# Tuning a nanobody against a CheW-like domain

The target is a CheW-like domain-containing protein from an Oceanospirillaceae bacterium.

Target sequence: MSASEDDTVLLDYLSSLLLVPEAAPVPVLQPCLKVMLGHQALLLPLSELGGMQAVCGPLTKTSSNQWCLDPYSPLELFDLRAVLGLEACDYTDANWQGHRLKLKSGQQSVLVDQIIGPQKSSAGQVWHQFNGLGYTLVSA

Starting nanobody, numbered sequentially along the chain: EVQLVESGGGQVETGGSLRLSCQASGSISGISFMAWFRQRPGKEREFVATIMVGDGSTTYGSSVKGRFTISRDNAKSTVYLQMNSLKPEDTAVYYCYAYIDDDESWGQGTQVTVSS

Folding the sequences together gives this model.
Amino acid sequence: MSASEDDTVLLDYLSSLLLVPEAAPVPVLQPCLKVMLGHQALLLPLSELGGMQAVCGPLTKTSSNQWCLDPYSPLELFDLRAVLGLEACDYTDANWQGHRLKLKSGQQSVLVDQIIGPQKSSAGQVWHQFNGLGYTLVSA
Amino acid sequence: EVQLVESGGGQVETGGSLRLSCQASGSISGISFMAWFRQRPGKEREFVATIMVGDGSTTYGSSVKGRFTISRDNAKSTVYLQMNSLKPEDTAVYYCYAYIDDDESWGQGTQVTVSS
Repeated sequence: MSASEDDTVLLDYLSSLLLVPEAAPVPVLQPCLKVMLGHQALLLPLSELGGMQAVCGPLTKTSSNQWCLDPYSPLELFDLRAVLGLEACDYTDANWQGHRLKLKSGQQSVLVDQIIGPQKSSAGQVWHQFNGLGYTLVSA
Repeated sequence: EVQLVESGGGQVETGGSLRLSCQASGSISGISFMAWFRQRPGKEREFVATIMVGDGSTTYGSSVKGRFTISRDNAKSTVYLQMNSLKPEDTAVYYCYAYIDDDESWGQGTQVTVSS
């Protein structure tokens, strides 16, 4: 007996257990916010966002290497660029402008380069989760 | 259900100003934020500005930042867009938007035309 069919079943089983975050499906036609991180577009469910605030560079870092909008009020940021394997953004650039998106659950935020606008979720999208924030990759 | 009615659109010369208003009515207590979008001729609808109901924080699209200001009259559930230093590329239909109770509502739009 070749091992190919049994190996396929085992690999499928292991894949279902490993590291692909199994987010609950976002319902179709859910209101989302389309945003840009560099050249990558994402949808974020609007139900998970509690704040949207303009931000511009230069930002500074704490002694623990975390970004701050205000030296007395450091941001607890999710580094979604690193999670996605995207090139890091130079927030020390005085010409950088973007948006802080606060999560409803907790005190954390994501910095995005551009807000495109509302877009509803659709069937066939693959949803991921990072520290309580759902997202899906979409074309720009 | 929420109804949004825009007003204040019109024609203005380059460098001029306009103030748009959007009045929300109906079951407005669950509004999380209100926003302005615009649709320029031949383009998709694009983000202009948003204001959060809870803390009043705002953000803007890059093409209007520094020229447009969104504000809200909490007592009247009215949102304003002050548009200064207008350019011909600001010519568009401007739409009011509200996110309420995990759903969305749109106004009918108001035309802004900036002549050279």

The structures here were computed rather than measured, so every effect on binding is a prediction.

## Round 1

Phe33Tyr/Thr58Leu gave a predicted loss against the reference, the starting nanobody. In CDR1, Tyr33 kept phenylalanine's contacts with target Leu46 and Met52, while in CDR2, Leu58 added a backbone hydrogen bond to target Met52. Binder Tyr97, however, lost touch with target Pro118. A hydroxyl beside greasy side chains may have been costly, but neither swap was tested alone.

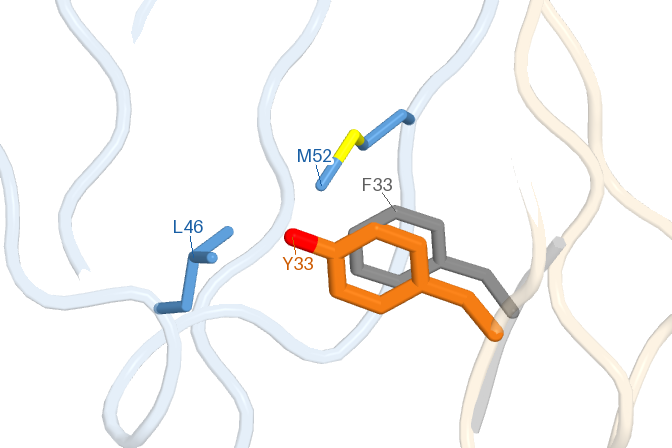
Phe33Tyr beside target Leu46 and Met52, with the old side chain gray, the new one orange and target residues blue. These views use one predicted model apiece and draw its polar contacts as dashes; the text goes by what most predictions agree on, which may be fewer bonds.

## Round 2

Met34Glu/Ser57Leu/Tyr99Leu was predicted to bind far more weakly and could not be placed reliably. Binder Tyr99, in CDR3, had rested against target Pro31, Leu46 and Ser47, hydrogen-bonding to the Ser47 backbone; binder Ser57 had bonded to the target's Met52 backbone. Leucine side chains can make neither bond. Binder Met34 had no consistent target contact, though a charge there might disturb the fold.

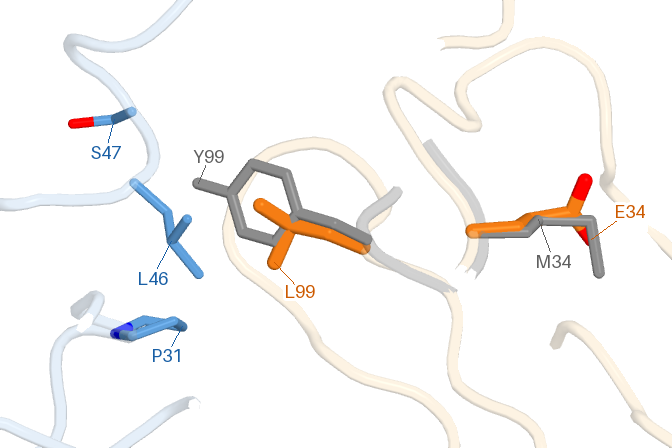
Tyr99Leu/Met34Glu overlaid on the reference pose, with target Pro31, Leu46 and Ser47.

## Round 3

With Thr58Arg/Thr59Tyr came a large predicted loss, and the binding mode became uncertain. Binder Thr58 had paired backbones with target Ala54, while Thr59 nestled among target Met52, Gln53, Ala54 and His99, hydrogen-bonding to the histidine. Longer side chains plausibly crowded this close approach.

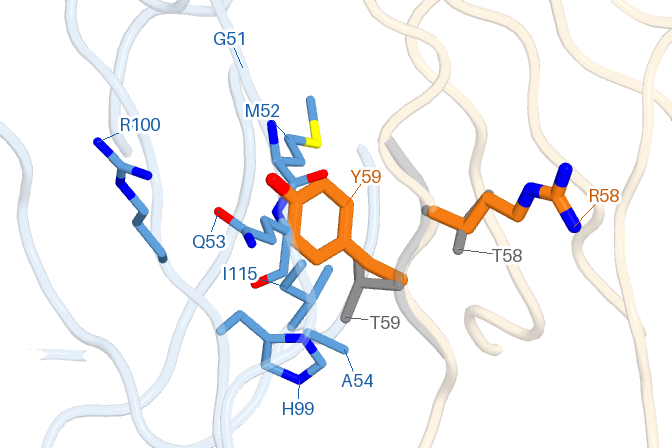
Thr58Arg/Thr59Tyr overlaid on the reference pose, with target Met52, Gln53, Ala54 and His99.

## Round 4

Tyr97Met/Glu104Leu also brought a steep predicted loss, with no dependable pose. In CDR3, Tyr97 had leaned on target Pro118, and Glu104 had formed a salt bridge with target Lys120. Giving up both an aromatic face against proline and a complementary charge probably loosened the loop's hold.

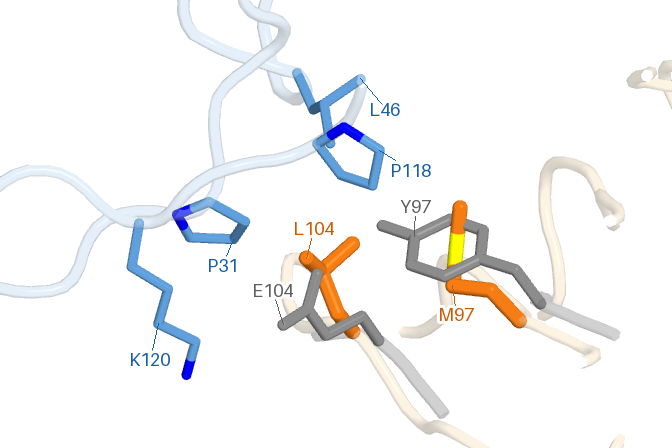
Tyr97Met/Glu104Leu with target Pro31, Leu46, Pro118 and Lys120.

## Round 5

The Thr58Tyr/Thr59Leu variant was predicted to bind much more weakly. Its position on the target was unresolved, but leucine lacks the hydroxyl that let binder Thr59 bond to target His99. Extra hydrophobic bulk apparently offered no compensation.

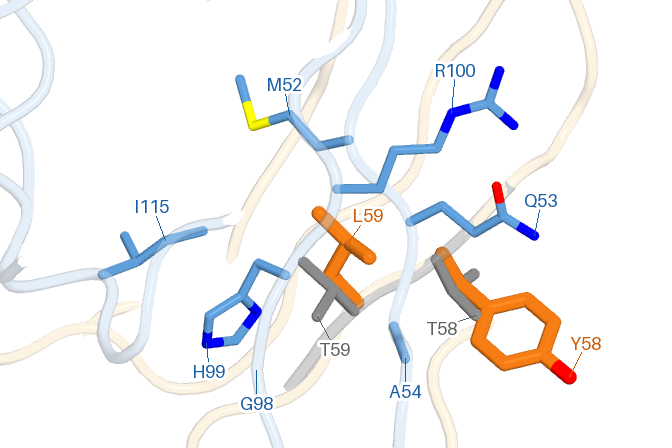
Thr58Tyr/Thr59Leu overlaid on the reference pose, with target Met52, Gln53, Ala54 and His99.

## Round 6

Thr59Asn/Asp103Val produced a large predicted loss. The nanobody shifted, and Asn59 bonded to the backbone of target Ile115 instead of occupying threonine's niche. Backbone bonds from binder Phe47 to target Ile116 and from binder Thr58 to target Ala54 disappeared. Binder Asp103 had only grazed target Pro31 and Lys120, and valine found no lasting partner, so position 59 seemed the likelier cause.

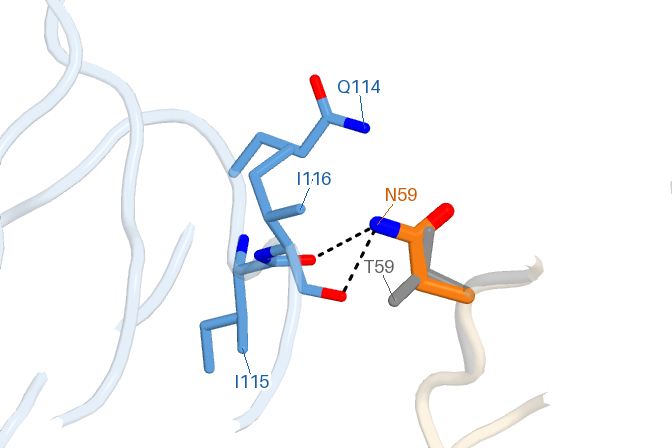
Thr59Asn near target Gln114, Ile115 and Ile116, with the old binder overlaid on the new pose.

## Round 7

Thr58Asn/Glu104Asp delivered a predicted gain and became the reference. Asn58 kept the backbone bond to target Ala54 and added another to target Met52. Asp104 retained the salt bridge to target Lys120, and binder Asp103 joined in, although the bond from binder Phe47 to target Ile116 was lost. Leu58 had made the same extra backbone bond in a losing variant, so the acids gathering around the lysine may have mattered more.

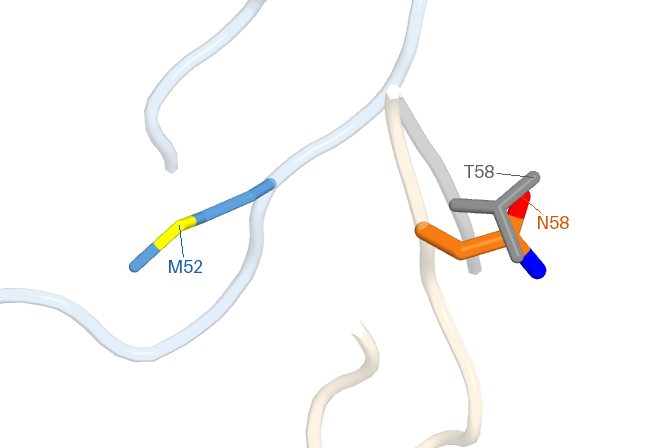
Thr58Asn beside target Met52.

## Round 8

Asp55Ser/Ser57Gly left predicted binding essentially unchanged, and the reference stayed. In CDR2, Asp55 had only brushed target Gly50 and Gly51, and serine made no regular contact. Gly57 gave up serine's bond to the target's Met52 backbone, but binder Gly56 formed a backbone bond to that same residue, perhaps evening the trade.

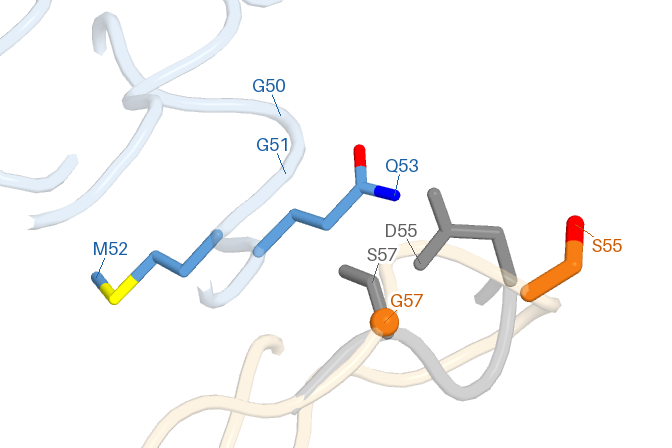
Asp55Ser/Ser57Gly along target Gly50, Gly51, Met52 and Gln53.

## Round 9

For Thr59Asp/Tyr99Ile, the predicted loss was large. Asp59 still hydrogen-bonded to target His99 and the Ala54 backbone, and added a bond to the Gln53 backbone, yet binder Asn58 lost its pairing with target Met52 and Ala54. Ile99 kept target Pro31 and Leu46 but not Ser47. The new polar contact seemingly could not offset the damage in both loops.

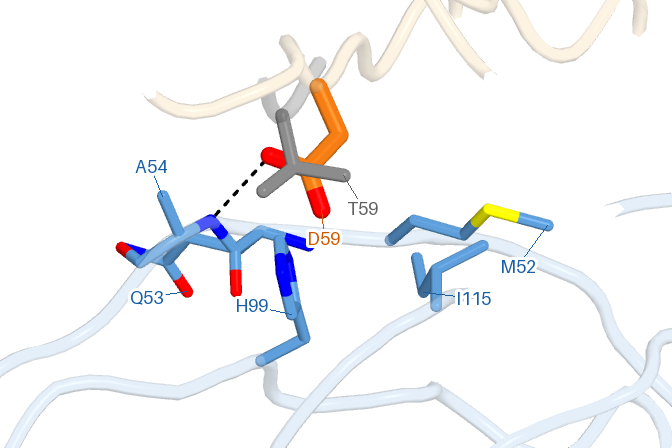
Thr59Asp among target Met52, Gln53, Ala54, His99 and Ile115.

## Round 10

Asp55Asn/Ser57Glu/Tyr97Asn was predicted to bind far more weakly, and no trustworthy arrangement emerged. The swaps removed a peripheral charge, replaced the serine bonded to the target's Met52 backbone, and took the ring away from target Pro118. Losing binder Tyr97 was a feature shared with round 4, making it a suspect without proving it responsible.

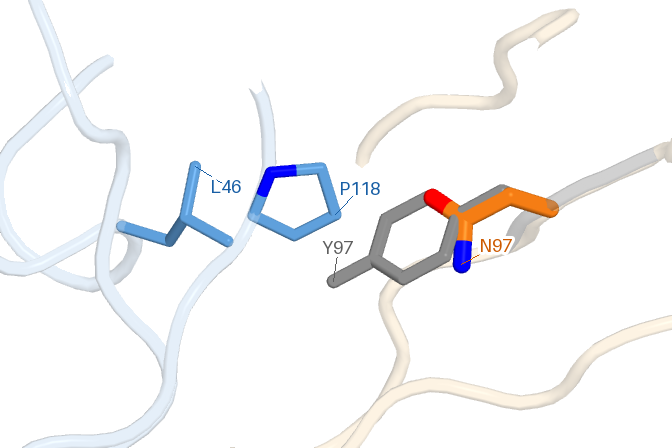
Tyr97Asn overlaid on the reference pose, with target Leu46 and Pro118.

## Round 11

A heavy predicted loss followed Thr50Trp/Thr59Trp, leaving the docking in doubt. Both CDR2 threonines had lain against target Met52, with Thr59 also bonding to target Ala54 and His99. There was probably too little room for indole rings where such compact residues had fitted.

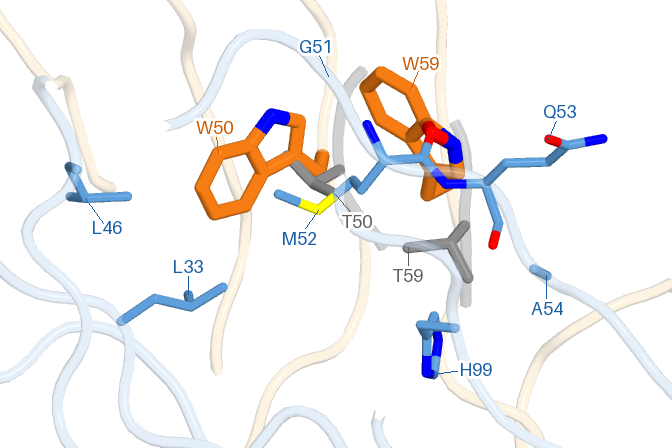
Thr50Trp/Thr59Trp with target Leu33, Leu46, Met52, Ala54 and His99.

## Round 12

Asp103Gly/Asp104Asn caused a large predicted loss, with no convincing pose. Both binder aspartates had formed salt bridges with target Lys120. Asparagine keeps roughly the shape but not the charge, and glycine keeps neither, suggesting that this lysine needed an acidic partner.

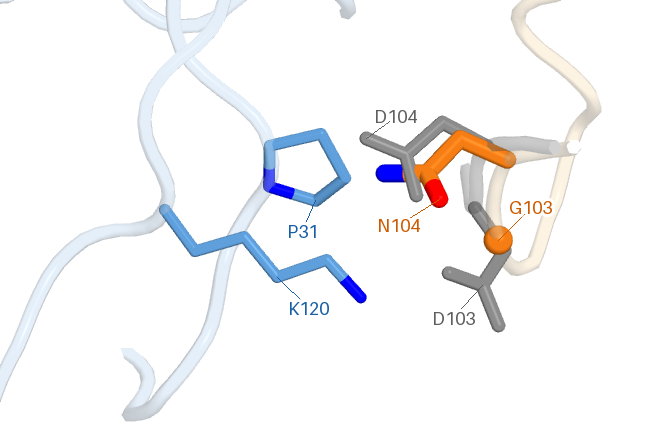
Asp103Gly/Asp104Asn overlaid on the reference pose, with target Pro31 and Lys120.

## Round 13

Phe33His/Ser57Arg was predicted to bind much more weakly, and its placement was unreliable. Histidine is a smaller, more polar cover for target Leu46 and Met52 than binder Phe33 had been. Arginine replaced a short hydrogen-bonding side chain with a long cation, possibly unwelcome near target Lys102.

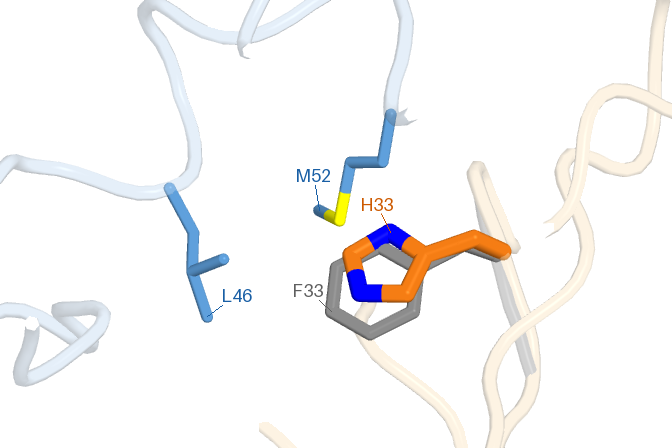
Phe33His overlaid on the reference pose, with target Leu46 and Met52.

## Round 14

Met52Asp/Asn58Thr was predicted to bind more tightly and took over as the reference. The binder's methionine had spread across target Gly50, Gly51 and Met52. Aspartate kept only Gly51 but formed a salt bridge with target Lys102, as binder Asp55 now did too. The restored Thr58 held the backbone bond to target Ala54 and dropped the one to target Met52. Charge pairing was the likeliest source of the gain.

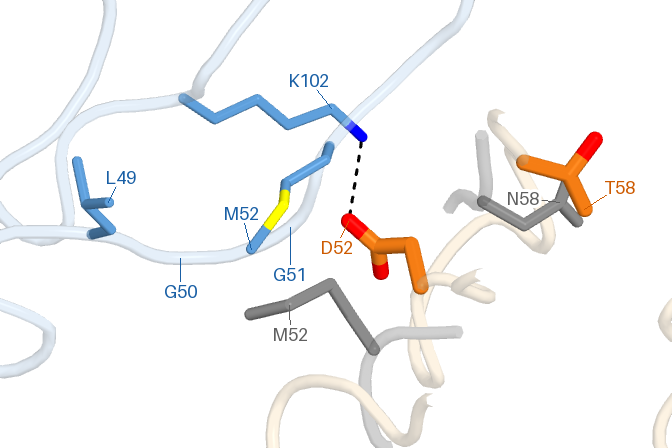
Met52Asp/Asn58Thr with target Gly50, Gly51, Met52 and Lys102.

## Round 15

Ser57Gly/Thr59Ile led to a large predicted loss and an ill-defined complex. In this reference, binder Ser57 touched target Gln53 and hydrogen-bonded to target Lys102, which a glycine has no side chain to do. Isoleucine kept threonine's branching but lacked the hydroxyl for target His99. Gly57 had been tolerated in round 8, pointing toward Ile59, though the background had since changed.

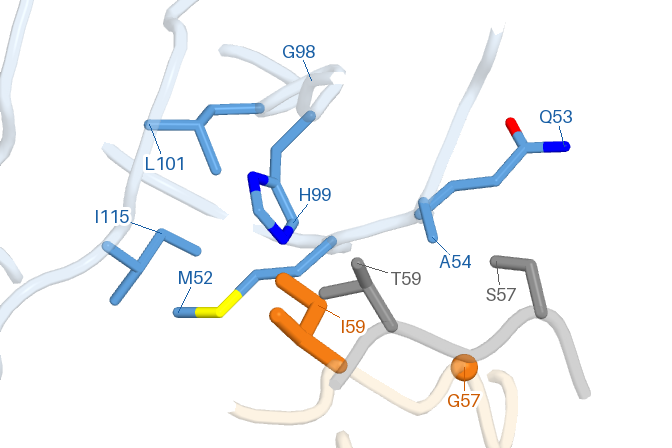
Ser57Gly/Thr59Ile overlaid on the reference pose, with target Met52, Gln53, Ala54 and His99.

## Round 16

Ser32Tyr/Ser57Asp/Asp104Glu yielded a predicted gain and was carried forward. Asp57 stayed against target Gln53 and turned serine's hydrogen bond to target Lys102 into a salt bridge. In CDR1, Ser32 had scarcely reached target Gly50, whereas tyrosine lay against both it and target Lys104. Binder Asp104 had by now been touching only target Pro31; glutamate kept that contact and recovered the bridge to target Lys120. Framework Phe37 also picked up target Leu33. Any of these could have contributed.

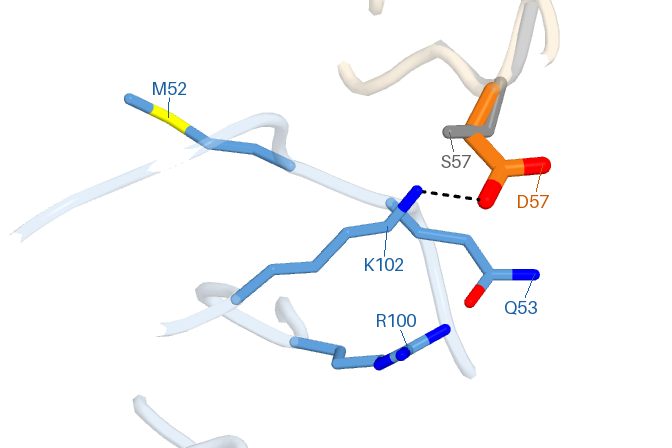
Ser57Asp with target Met52, Gln53, Arg100 and Lys102.

## What this target wants

The round 16 design was best overall, with a confidently modelled interface and a large predicted gain over the start. Positions 58 and 104 had reverted, leaving Ser32Tyr/Met52Asp/Ser57Asp as the net change.

Final nanobody: EVQLVESGGGQVETGGSLRLSCQASGSISGIYFMAWFRQRPGKEREFVATIDVGDGDTTYGSSVKGRFTISRDNAKSTVYLQMNSLKPEDTAVYYCYAYIDDDESWGQGTQVTVSS

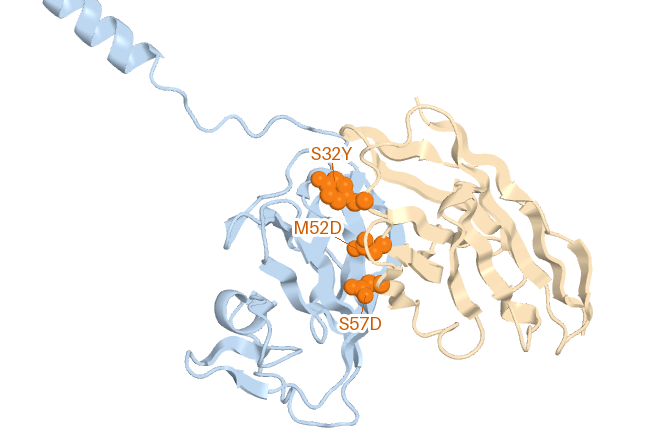
The final complex, with the target pale blue, the binder pale orange and side chains that differ from the start as orange spheres.

The predictions favored acids facing the target's lysines: binder Asp52, Asp55 and Asp57 around Lys102, and binder Glu104 at Lys120. Context mattered, since Glu57 appeared in a losing variant before Asp52 was present.

They also favored a compact CDR2 along the target strand, with binder Thr50 against Met52, binder Thr58 pairing backbones with Ala54, and binder Thr59 bonding to His99. Every variant replacing Thr59 suffered a large predicted loss, though each carried another swap.

Aromatics covered the nonpolar surface. Binder Phe33, Tyr97 and Tyr99 met target Leu46, and Tyr32 reached target Gly50 and Lys104. In the framework, Phe37 and Trp106 lay against target Pro118, and Phe47 against target Ile115.

Since the swaps came in groups, the cautions are inferences: the predictions argued against extra bulk at binder positions 50 and 59, replacing the aromatics at 33, 97 or 99, a positive charge at 57, and stripping the acids from 103 and 104.